The feature that most defines this site is an arginine on a target helix: long, positively charged, and open to pairing with acidic side chains. The target is a DRTGG domain-containing protein from a Desulfobacteraceae bacterium; the binder is a 77-residue minibinder. Everything here is computed: no measured affinities stand behind the structures or the outcomes, so whether any design really binds is unknown.

Target sequence: MISLCPLCLCGEYRKQSITMKLEEIKNILQCEVLTPEMDLSLEVNTVLASDGMSEILAFHSPGALMITGLTNIQSVRTADIADVRAIVYIRDKRPHEKTVDLARQKKIPVLATSLGMFDVCGLLREKGLKGAM

Starting design: MSAKEIVEYFYEIIERYAKISERSRLIAKYFFLMLEDILADDGLSDEEMKEELEELLEMFLEEASDDPDFAEFLAEQ

This is the structural model for those sequences.
């Protein structure tokens, strides 16, 4: 897919050049894995950090890591439609089991961290991941 | 409202909202895709489906109410 990020005007720039495995994300953010049966060797290339679900879809970035504090079941449907690779819920927010079950059905790994949005984004940015927004 | 009534109303207001601007068209596309995904989910009981439809409709109305042209339309209904 051709990048639609406002900061990426041509292919000569390598603004989203790194990827990171979910296993490393888990360790950096000290996550609990809510879908422990799923493969954490999957890689993410960008971060979509938002509580606005229409924003997630508008900045569509396949393979992104979604960071959100909204744990309703629509967060998982949004992630699926936006083709994100995985979801991290922040501030020890825990989705209802039905929400986790939908993530399993959609094959989207789900993690939770006690960190807040600023700290999550700061840590991942420091490791070289870029935001899609 | 019944689930059928929610769906009929939702389709009507999504279609109307999509015609206001390029931004509203993209947002309407998002909510249309979400509505279709709920309706296609064979794992939902009737009550669960109604709950998700109500939640999604509330989210849409909150998002769309920030558009003054659409807020005027909603107030006239």
């Amino acid at each position: 897919m051709i990048s639609l990020c406002p900061l990426c005007l041509c292919g000569e720039y390598r603004k989203q050049s790194i990827t990171m495995k979910l296993e490393e994300i888990k360790n950096i953010l000290q996550c609990e894995v809510l879908t422990p049966e799923m493969d954490l060797s999957l890689e993410v290339n960008t971060v979509l950090a938002s509580d606005g679900m229409s924003e997630i879809l508008a900045f569509h970035s396949p393979g992104a890591l979604m960071i959100t504090g909204l744990t309703n079941i629509q967060s998982v449907r949004t992630a699926d439609i936006a083709d994100v690779r995985a979801i991290v819920y922040i501030r020890d927010k825990r989705p209802h089991e039905k929400t986790v079950d939908l993530a399993r059905q959609k094959k989207i790994p789900v993690l939770a961290t006690s960190l807040g949005m600023f700290d999550v984004c700061g840590l991942l940015r420091e490791k070289g991941l870029k935001g899609a927004m | 409202m019944s689930a059928k009534e929610i769906v009929e109303y939702f389709y009507e207001i999504i279609e109307r909202y999509a015609k206001i601007s390029e931004r509203s068209r993209l947002i309407a596309k998002y909510f249309f895709l979400m509505l279709e995904d709920i309706l296609a989910d064979d794992g939902l009981s009737d009550e669960e489906m109604k709950e998700e439809l109500e939640e999604l409709l509330e989210m849409f109305l909150e998002e769309a109410s920030d558009d003054p042209d659409f807020a005027e339309f909603l107030a006239e209904q």

That arginine is the target's R77. Around it lie Q74, T78 and I81, with K98 and K106 adding positive charge. Nearby, M53, S54, L57 and A58 form a more neutral patch. The binder meets this surface with its second and third helices and the loop between them. At the start, its D37, D41 and E52 all form salt bridges with R77, its M34 lies against the same target helix, and its Y30 covers the neutral patch.

## Variant 1: D37A + L61K

On the binder's second helix, D37 forms salt bridges with the target's R77 and K106, but also sits close to the like-charged D80. L61, on the third helix, has no steady target contact. The two substitutions together are computed to be favorable, and the variant becomes the working design. A37 keeps only slight contact with R77 and I81, and K61 still touches nothing steadily. Relief from the repulsion at D80 may outweigh the lost salt bridges, though the pair does not isolate D37A.

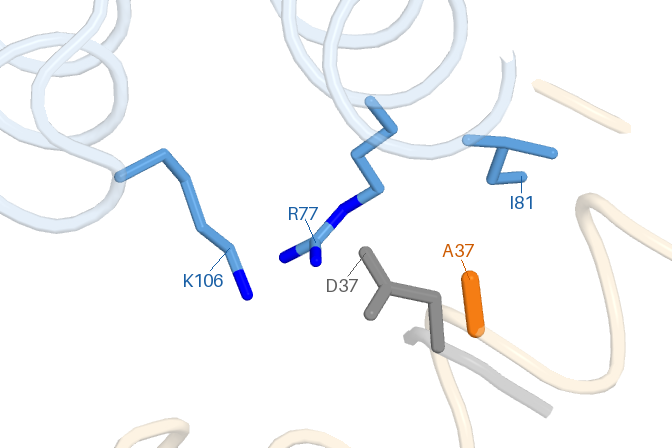
D37A on the binder, with the target's R77, I81 and K106; the old side chain is gray, the new one orange and the target blue. In every panel, a dashed line is a polar contact in that particular model; the discussion ignores those that don't recur across predictions.

## Variant 2: Y30V + E51Y + E55M + E63L

Y30 lies over the target's M53, S54 and L57 and hydrogen-bonds to T78. On the third helix, E51 forms a salt bridge with K98, E55 contacts N72 and hydrogen-bonds to Q74, and E63 hydrogen-bonds to S54. The variant is expected to reduce affinity sharply, so the working design stays. Its pose is too uncertain to read new contacts from. Replacing three acids with uncharged residues plausibly costs the polar pairings, but no single change can be blamed.

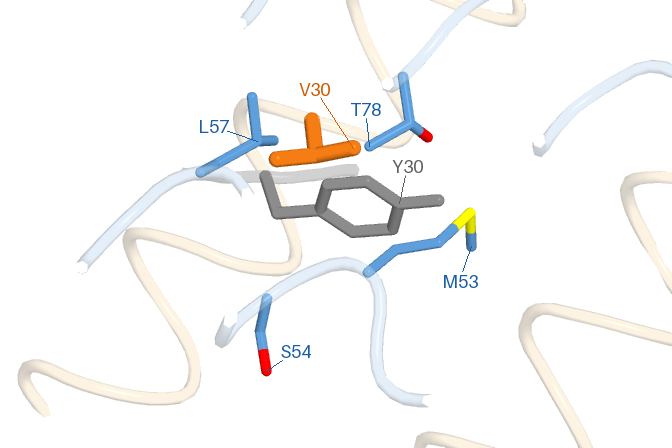
Y30V on the binder, with the target's M53, S54, L57 and T78.

## Variant 3: Y30F + E52L

Here Y30 loses only its hydroxyl, the group that lets its side chain hydrogen-bond to the target's T78. E52, on the third helix, touches I73, hydrogen-bonds to Q74 and forms a salt bridge with R77. The variant shows a large predicted loss, and the working design is kept. No dependable pose emerges. Leucine cannot replace a charge opposite R77, which is a likely contributor, but the tyrosine change is not separated from it.

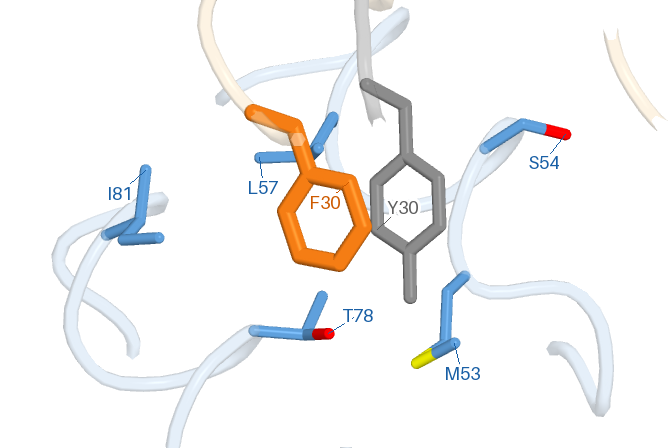
Y30F on the binder, with the target's M53, S54, L57, T78 and I81.

## Variant 4: D41M + E51Q

D41, in the loop between the binder's second and third helices, packs against the target's R77 and forms a salt bridge with it. E51 does the same kind of job at K98. Both acids become neutral. The variant underperforms in silico by a wide margin and is not carried forward. The predicted complex is not reliable enough to show what the new side chains touch, but losing two charge pairings at once is a reasonable suspect.

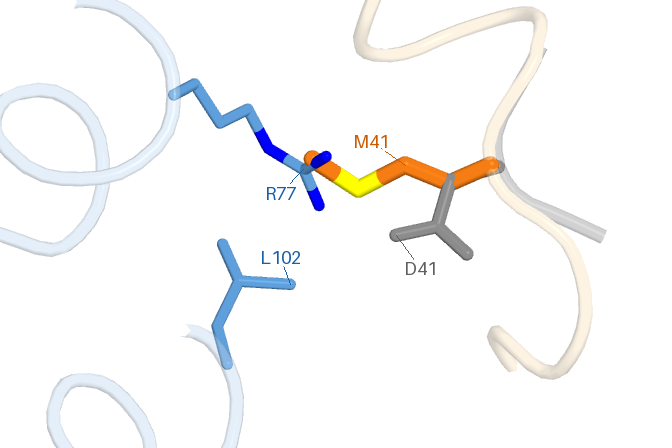
D41M on the binder, laid onto the earlier design's pose, with the target's R77 and L102.

## Variant 5: I27Y + L56H

I27, on the second helix, only grazes the target's S54, while L56 on the third lies against Q74. The outcome is a large predicted loss; the working design is unchanged. Y27 does gain contact with S54, L33 now meets I81, and E63 hydrogen-bonds to the backbone of M53. Against that, H56 has little left at Q74, and E52 and E55 both lose their hydrogen bonds to it. The larger side chain at 27 may disturb the fit, so that local gains come at the expense of Q74.

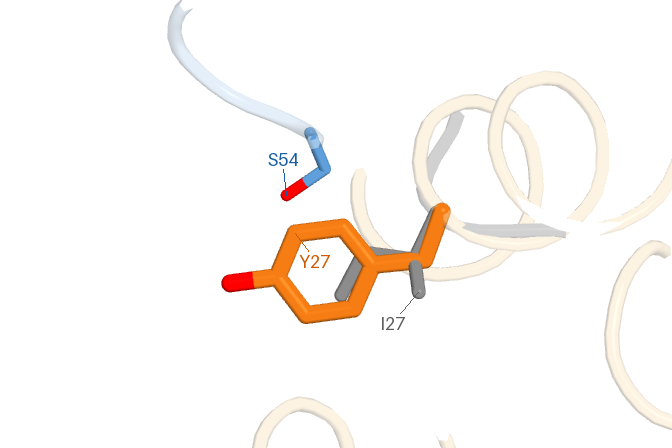
I27Y on the binder, with the target's S54.

## Variant 6: K19P + M34L

K19, on the first helix, has no steady target contact. M34, on the second, lies against the target's Q74 and R77. This variant outperforms the working design in silico and replaces it. L34 now packs on L57, R77, T78 and I81, while P19 remains away from the target. E63 gains contact with G52 and a hydrogen bond to the backbone of M53, though L56 loses Q74. Leucine's compact, greasy side chain probably suits L57 and I81, but the contribution of K19P is unresolved.

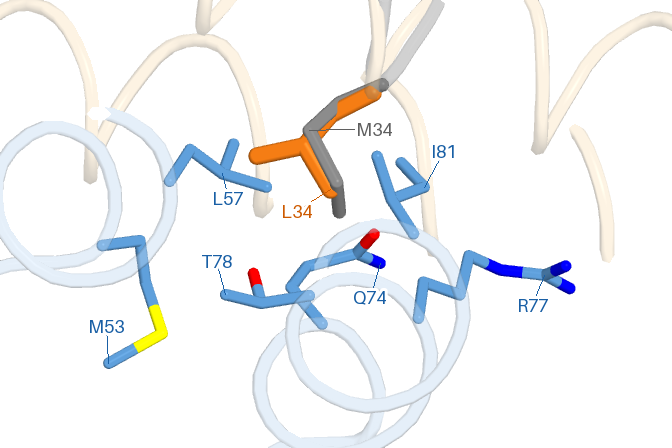
M34L on the binder, with the target's M53, L57, Q74, R77, T78 and I81.

## Variant 7: L26M + I27V

Both residues sit on the binder's second helix. L26 has no steady target contact, and I27 makes only slight contact with the target's S54. The pair is computed to be unfavorable, a plain loss rather than a severe one, and the working design stands. M26 finds no steady partner and V27 loses even the brush with S54. Elsewhere, E55 no longer packs on Q74, and E63 gives up its contact with G52 and its hydrogen bond to the backbone of M53. The edited positions alone do not explain these distant losses.

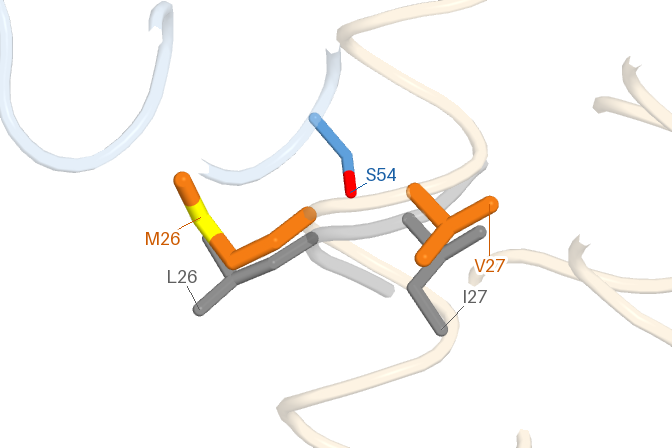
I27V and L26M on the binder, with the target's S54.

## Variant 8: L26M + Y30G

L26M returns, now beside a drastic cut at Y30. In the working design, Y30 packs on the target's S54, L57 and A58; glycine has no side chain to do so. Predicted affinity is essentially unchanged, and the working design is retained. G30 still comes near S54 and L57, M26 reaches S54, E55 and A58, F31 packs on S54, and M59 meets L70. These new contacts may compensate for the missing ring.

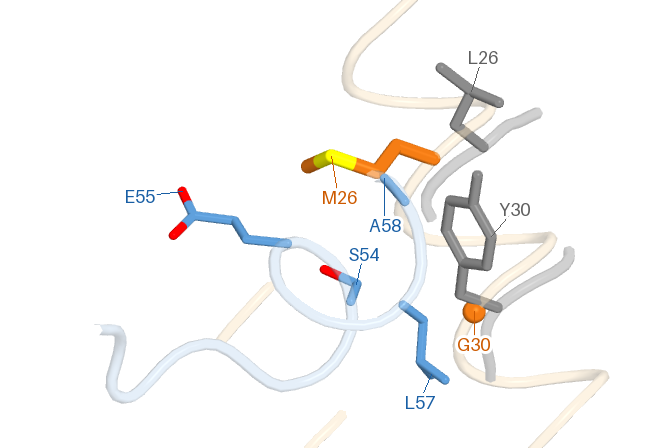
Y30G and L26M on the binder, with the target's S54, E55, L57 and A58.

## Variant 9: L34N + M59Y

L34 packs on the target's L57, R77, T78 and I81. M59, on the third helix, packs on M53 and Q74. The variant is expected to reduce affinity greatly and is set aside. N34 is left with only marginal contacts. Y59 touches M53 and L70 and hydrogen-bonds to the backbone of M53, but E52 loses its hydrogen bond to Q74 and E55 its contact with N72. A short polar side chain is probably a poor replacement for leucine beside L57 and I81, though M59Y may share the cost.

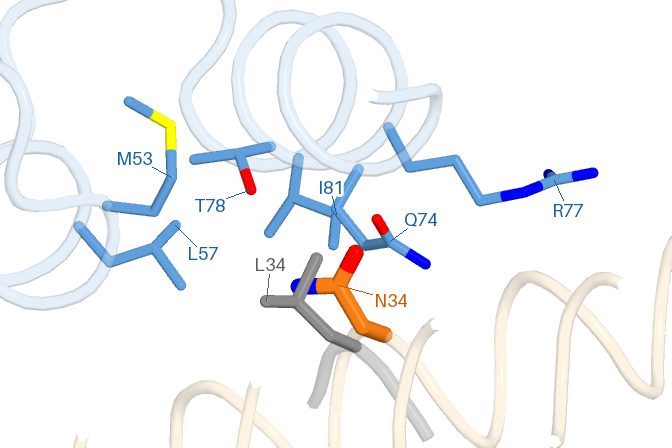
L34N on the binder, with the target's M53, L57, Q74, R77, T78 and I81.

## Variant 10: E52G + M59Y

E52 still touches the target's I73, hydrogen-bonds to Q74 and forms a salt bridge with R77. Glycine removes that whole side chain, while M59 again becomes tyrosine. The result is a large predicted loss, leaving the working design in place. G52 barely meets R77. Y59 packs on N72 and Q74, and Y30 regains M53 and a hydrogen bond to T78, but D41 no longer packs on R77. The missing charge at 52 is the simplest candidate, without being proven the sole cause.

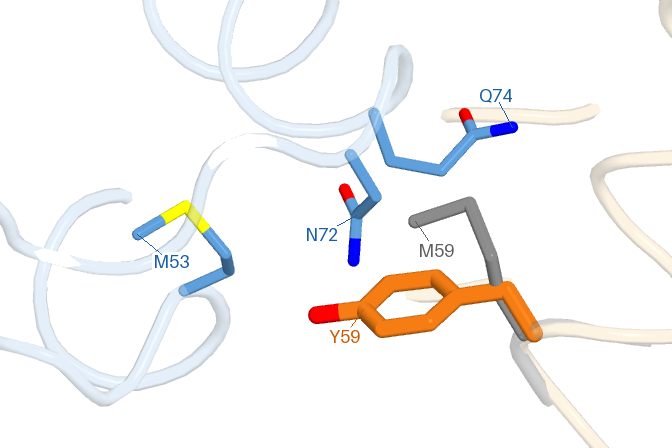
M59Y on the binder, with the old binder laid onto the new pose and the target's M53, N72 and Q74.

## Variant 11: Y30L + E52D

Y30 becomes a greasy but nonaromatic residue, and E52 keeps its charge on a shorter side chain. The starting contacts are those already described: S54, L57 and A58 for Y30; I73, Q74 and R77 for E52. Even so, the variant is far weaker by prediction, and the working design holds. L30 packs on M53, S54 and L57. D52 retains the salt bridge with R77 but loses I73 and Q74. Its shorter reach is a plausible reason, with the change at 30 still entangled.

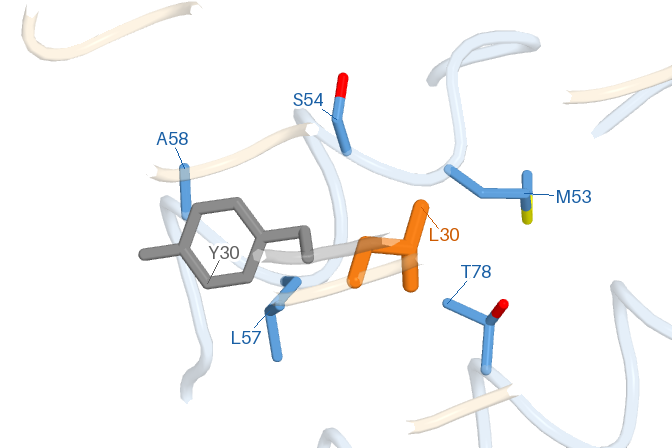
Y30L on the binder, with the target's M53, S54, L57, A58 and T78.

## Variant 12: F31M + I38N

F31 makes slight contact with the target's S54, and I38 packs on R77; both are on the binder's second helix. The two substitutions bring a plain predicted loss, so neither is adopted. M31 packs on S54, and N38 even hydrogen-bonds to Q74 and R77. Meanwhile, E51 loses its salt bridge with K98, and E52 and E55 lose their hydrogen bonds to Q74. The new polar contacts at 38 may come at the expense of those of the acids.

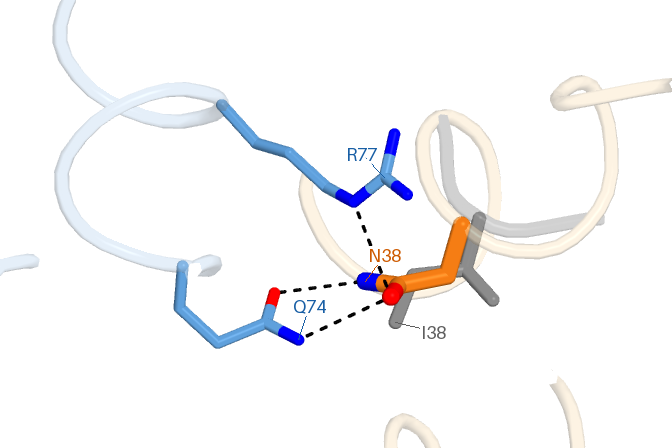
I38N on the binder, with the target's Q74 and R77.

## Variant 13: D41Y + M59Y

D41 gives up its negative charge opposite the target's R77 for an aromatic ring, and M59, which lies on M53 and Q74, becomes tyrosine once more. The variant is computed to be strongly unfavorable, and the working design remains. The modelled arrangement is too unsure to assign new contacts. An aromatic ring can lie against an arginine but cannot replace a salt bridge, which may explain part of the loss.

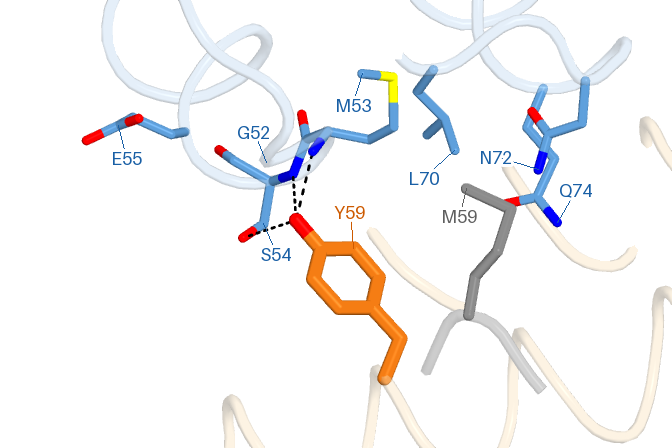
M59Y on the binder, with the target's G52, M53, S54, E55, L70, N72 and Q74.

## Variant 14: L33I + L34Q + A37R + E55Q

L33 and A37 make only light contact, L33 with the target's I81 and A37 with R77 and I81. L34 covers L57, R77, T78 and I81, and E55 contacts N72 and Q74, with a hydrogen bond to the latter. The combination is predicted to be far worse and goes no further. New contacts cannot be read with confidence. Arginine at 37 would bring positive charge toward R77, a likely source of repulsion, but the other three changes obscure its share.

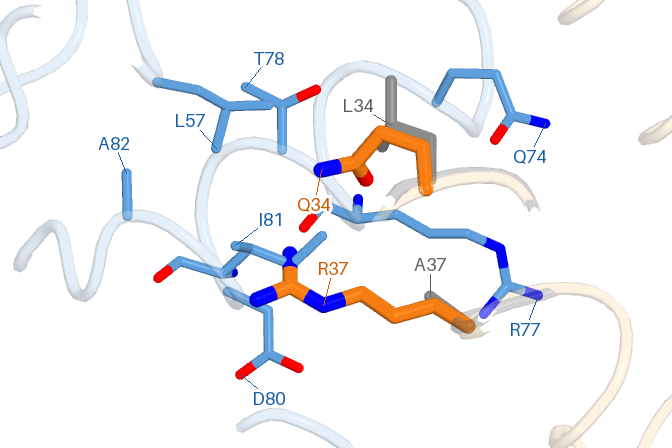
L34Q and A37R on the binder, laid onto the earlier design's pose, with the target's L57, Q74, R77, T78, D80, I81 and A82.

## Variant 15: F31V + L34Y

F31's slight contact with the target's S54 is trimmed, while L34, which packs on L57, R77, T78 and I81, grows into a tyrosine. In silico, this variant falls far behind the working design. V31 has no steady contact. Y34 keeps all of leucine's partners and adds M53 and a hydrogen bond to T78, yet E52 and E55 lose their hydrogen bonds to Q74. The added bulk may disturb the neighboring acids, so more contact at 34 does not mean a better interface.

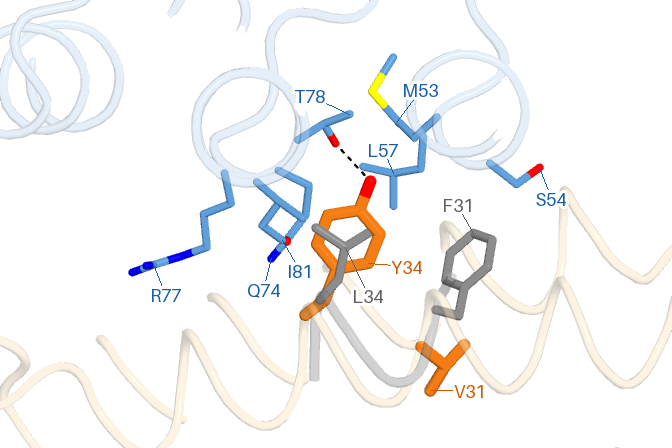
L34Y and F31V on the binder, with the target's M53, S54, L57, Q74, R77, T78 and I81.

## Variant 16: I27W + L33I + I38L + D41Y

I27 and L33 touch the target's S54 and I81 only lightly; I38 packs on R77, and D41 adds a salt bridge to the same arginine. The substitutions enlarge 27, reshape 33 and 38, and neutralize 41. Together they carry a severe predicted penalty, and the working design survives. Without a trustworthy pose, the contacts cannot settle why. The lost charge at 41 is again a sensible suspect, though not an isolated one.

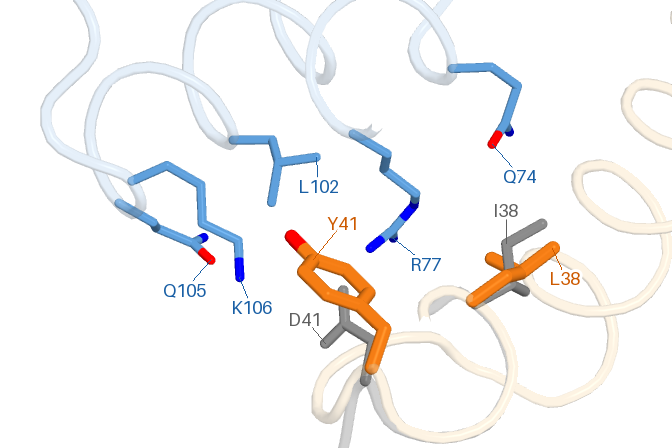
D41Y and I38L on the binder, laid onto the earlier design's pose, with the target's Q74, R77, L102, Q105 and K106.

## Variant 17: E48D + E52L + E55Q + E63Q

Four acids on the third helix change. E48 lightly touches the target's K98; E52 serves I73, Q74 and R77; E55 serves N72 and Q74. E63 touches G52 and hydrogen-bonds to S54 and to the backbone of M53 and S54. The variant is expected to lose much of its affinity, and all four acids stay. The new arrangement cannot be placed reliably. Removing the charge that faces R77 probably matters, but the set cannot rank the four.

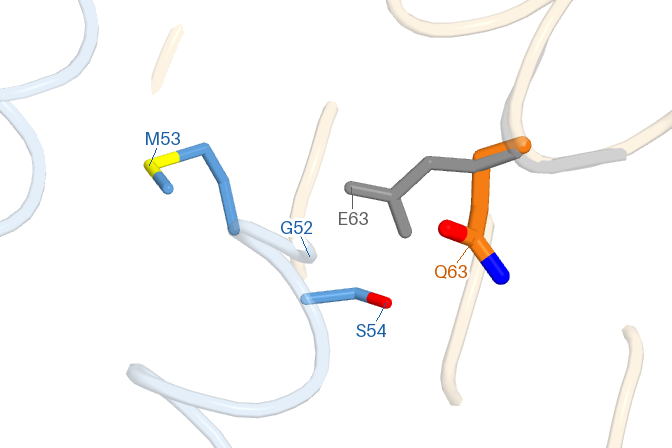
E63Q on the binder, laid onto the earlier design's pose, with the target's G52, M53 and S54.

## Variant 18: F31S + E52W

F31, with its light touch on the target's S54, becomes small and polar. E52, with its contact to I73, hydrogen bond to Q74 and salt bridge to R77, becomes large and aromatic. Another heavy predicted loss follows, and the working design is retained. No firm pose supports a reading of the new contacts. Tryptophan supplies bulk but no negative charge for R77, a probable handicap that F31S may compound.

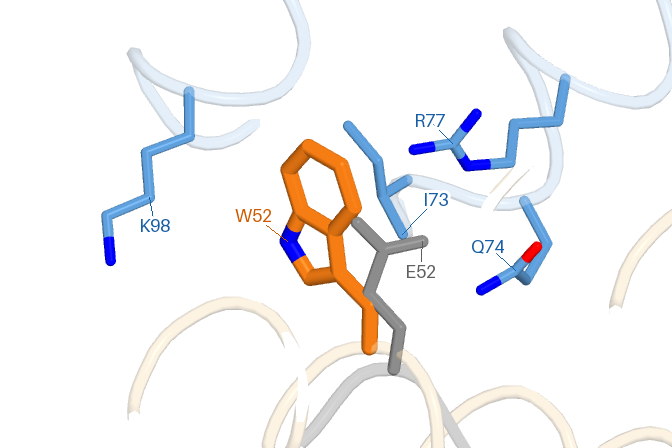
E52W on the binder, with the target's I73, Q74, R77 and K98.

## Variant 19: E12S + I27V + Y30G + E47K

E12, on the first helix, and E47, on the third, have no steady target contact. I27 grazes the target's S54, and Y30 packs on S54, L57 and A58. The combination is expected to enhance affinity, a plain gain, and becomes the working design. V27 and F31 both now pack on S54, while G30 barely meets L57; S12 and K47 remain without steady contacts. Smaller residues at 27 and 30 may permit a closer fit around S54, but the gain belongs to the set.

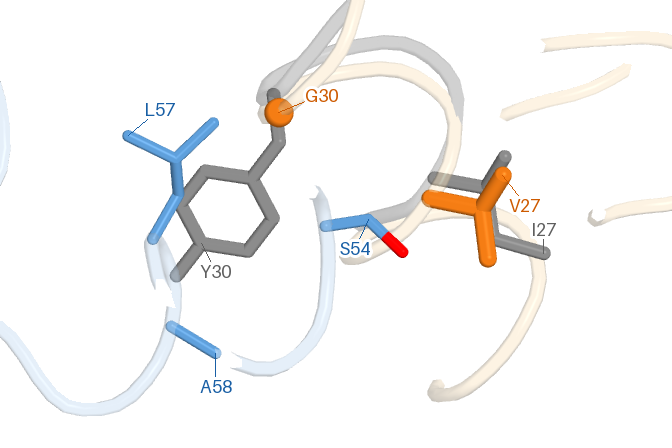
Y30G and I27V on the binder, with the target's S54, L57 and A58.

## The final design and what the site wants

This last variant is the best overall, with a large predicted improvement over the starting design.

Final design: MSAKEIVEYFYSIIERYAPISERSRLVAKGFFLLLEAILADDGLSDKEMKEELEELLEMFKEEASDDPDFAEFLAEQ

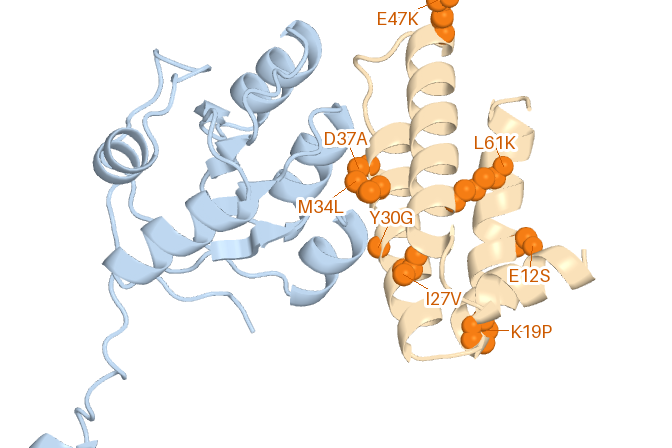
The whole final complex, with the target pale blue, the binder pale orange, and the side chains that differ from the start shown as orange spheres.

The predictions favor a binder that answers the target's R77 with negative charge from two places: D41 in the loop and E52 on the third helix. Every variant that changes either one loses heavily, always alongside other edits. At 52, length seems to matter as well as charge, since aspartate keeps the salt bridge but not the contacts with I73 and Q74.

Farther along the third helix, the predictions favor keeping E55 for N72 and Q74, and E63 for G52, M53 and S54. E48 pairs with K98 in the final model. Evidence for each acid is indirect, because they change only in groups.

Between these polar contacts, the site appears to want a compact greasy residue at 34. Leucine accompanies a gain, while asparagine, glutamine and tyrosine all appear in large losses. Isoleucine at 38 and methionine at 59 are also best left alone on present evidence, though neither is tested by itself.

Near S54, bulk looks dispensable. Glycine at 30 is tolerated once and later joins a gain, and valine at 27 fares differently with different partners. At 37, alanine accompanies a gain, and arginine a large loss. The main things to avoid are neutralizing the acids around R77, putting polar or oversized residues at 34, and judging a substitution by its own new contacts while those around Q74 disappear.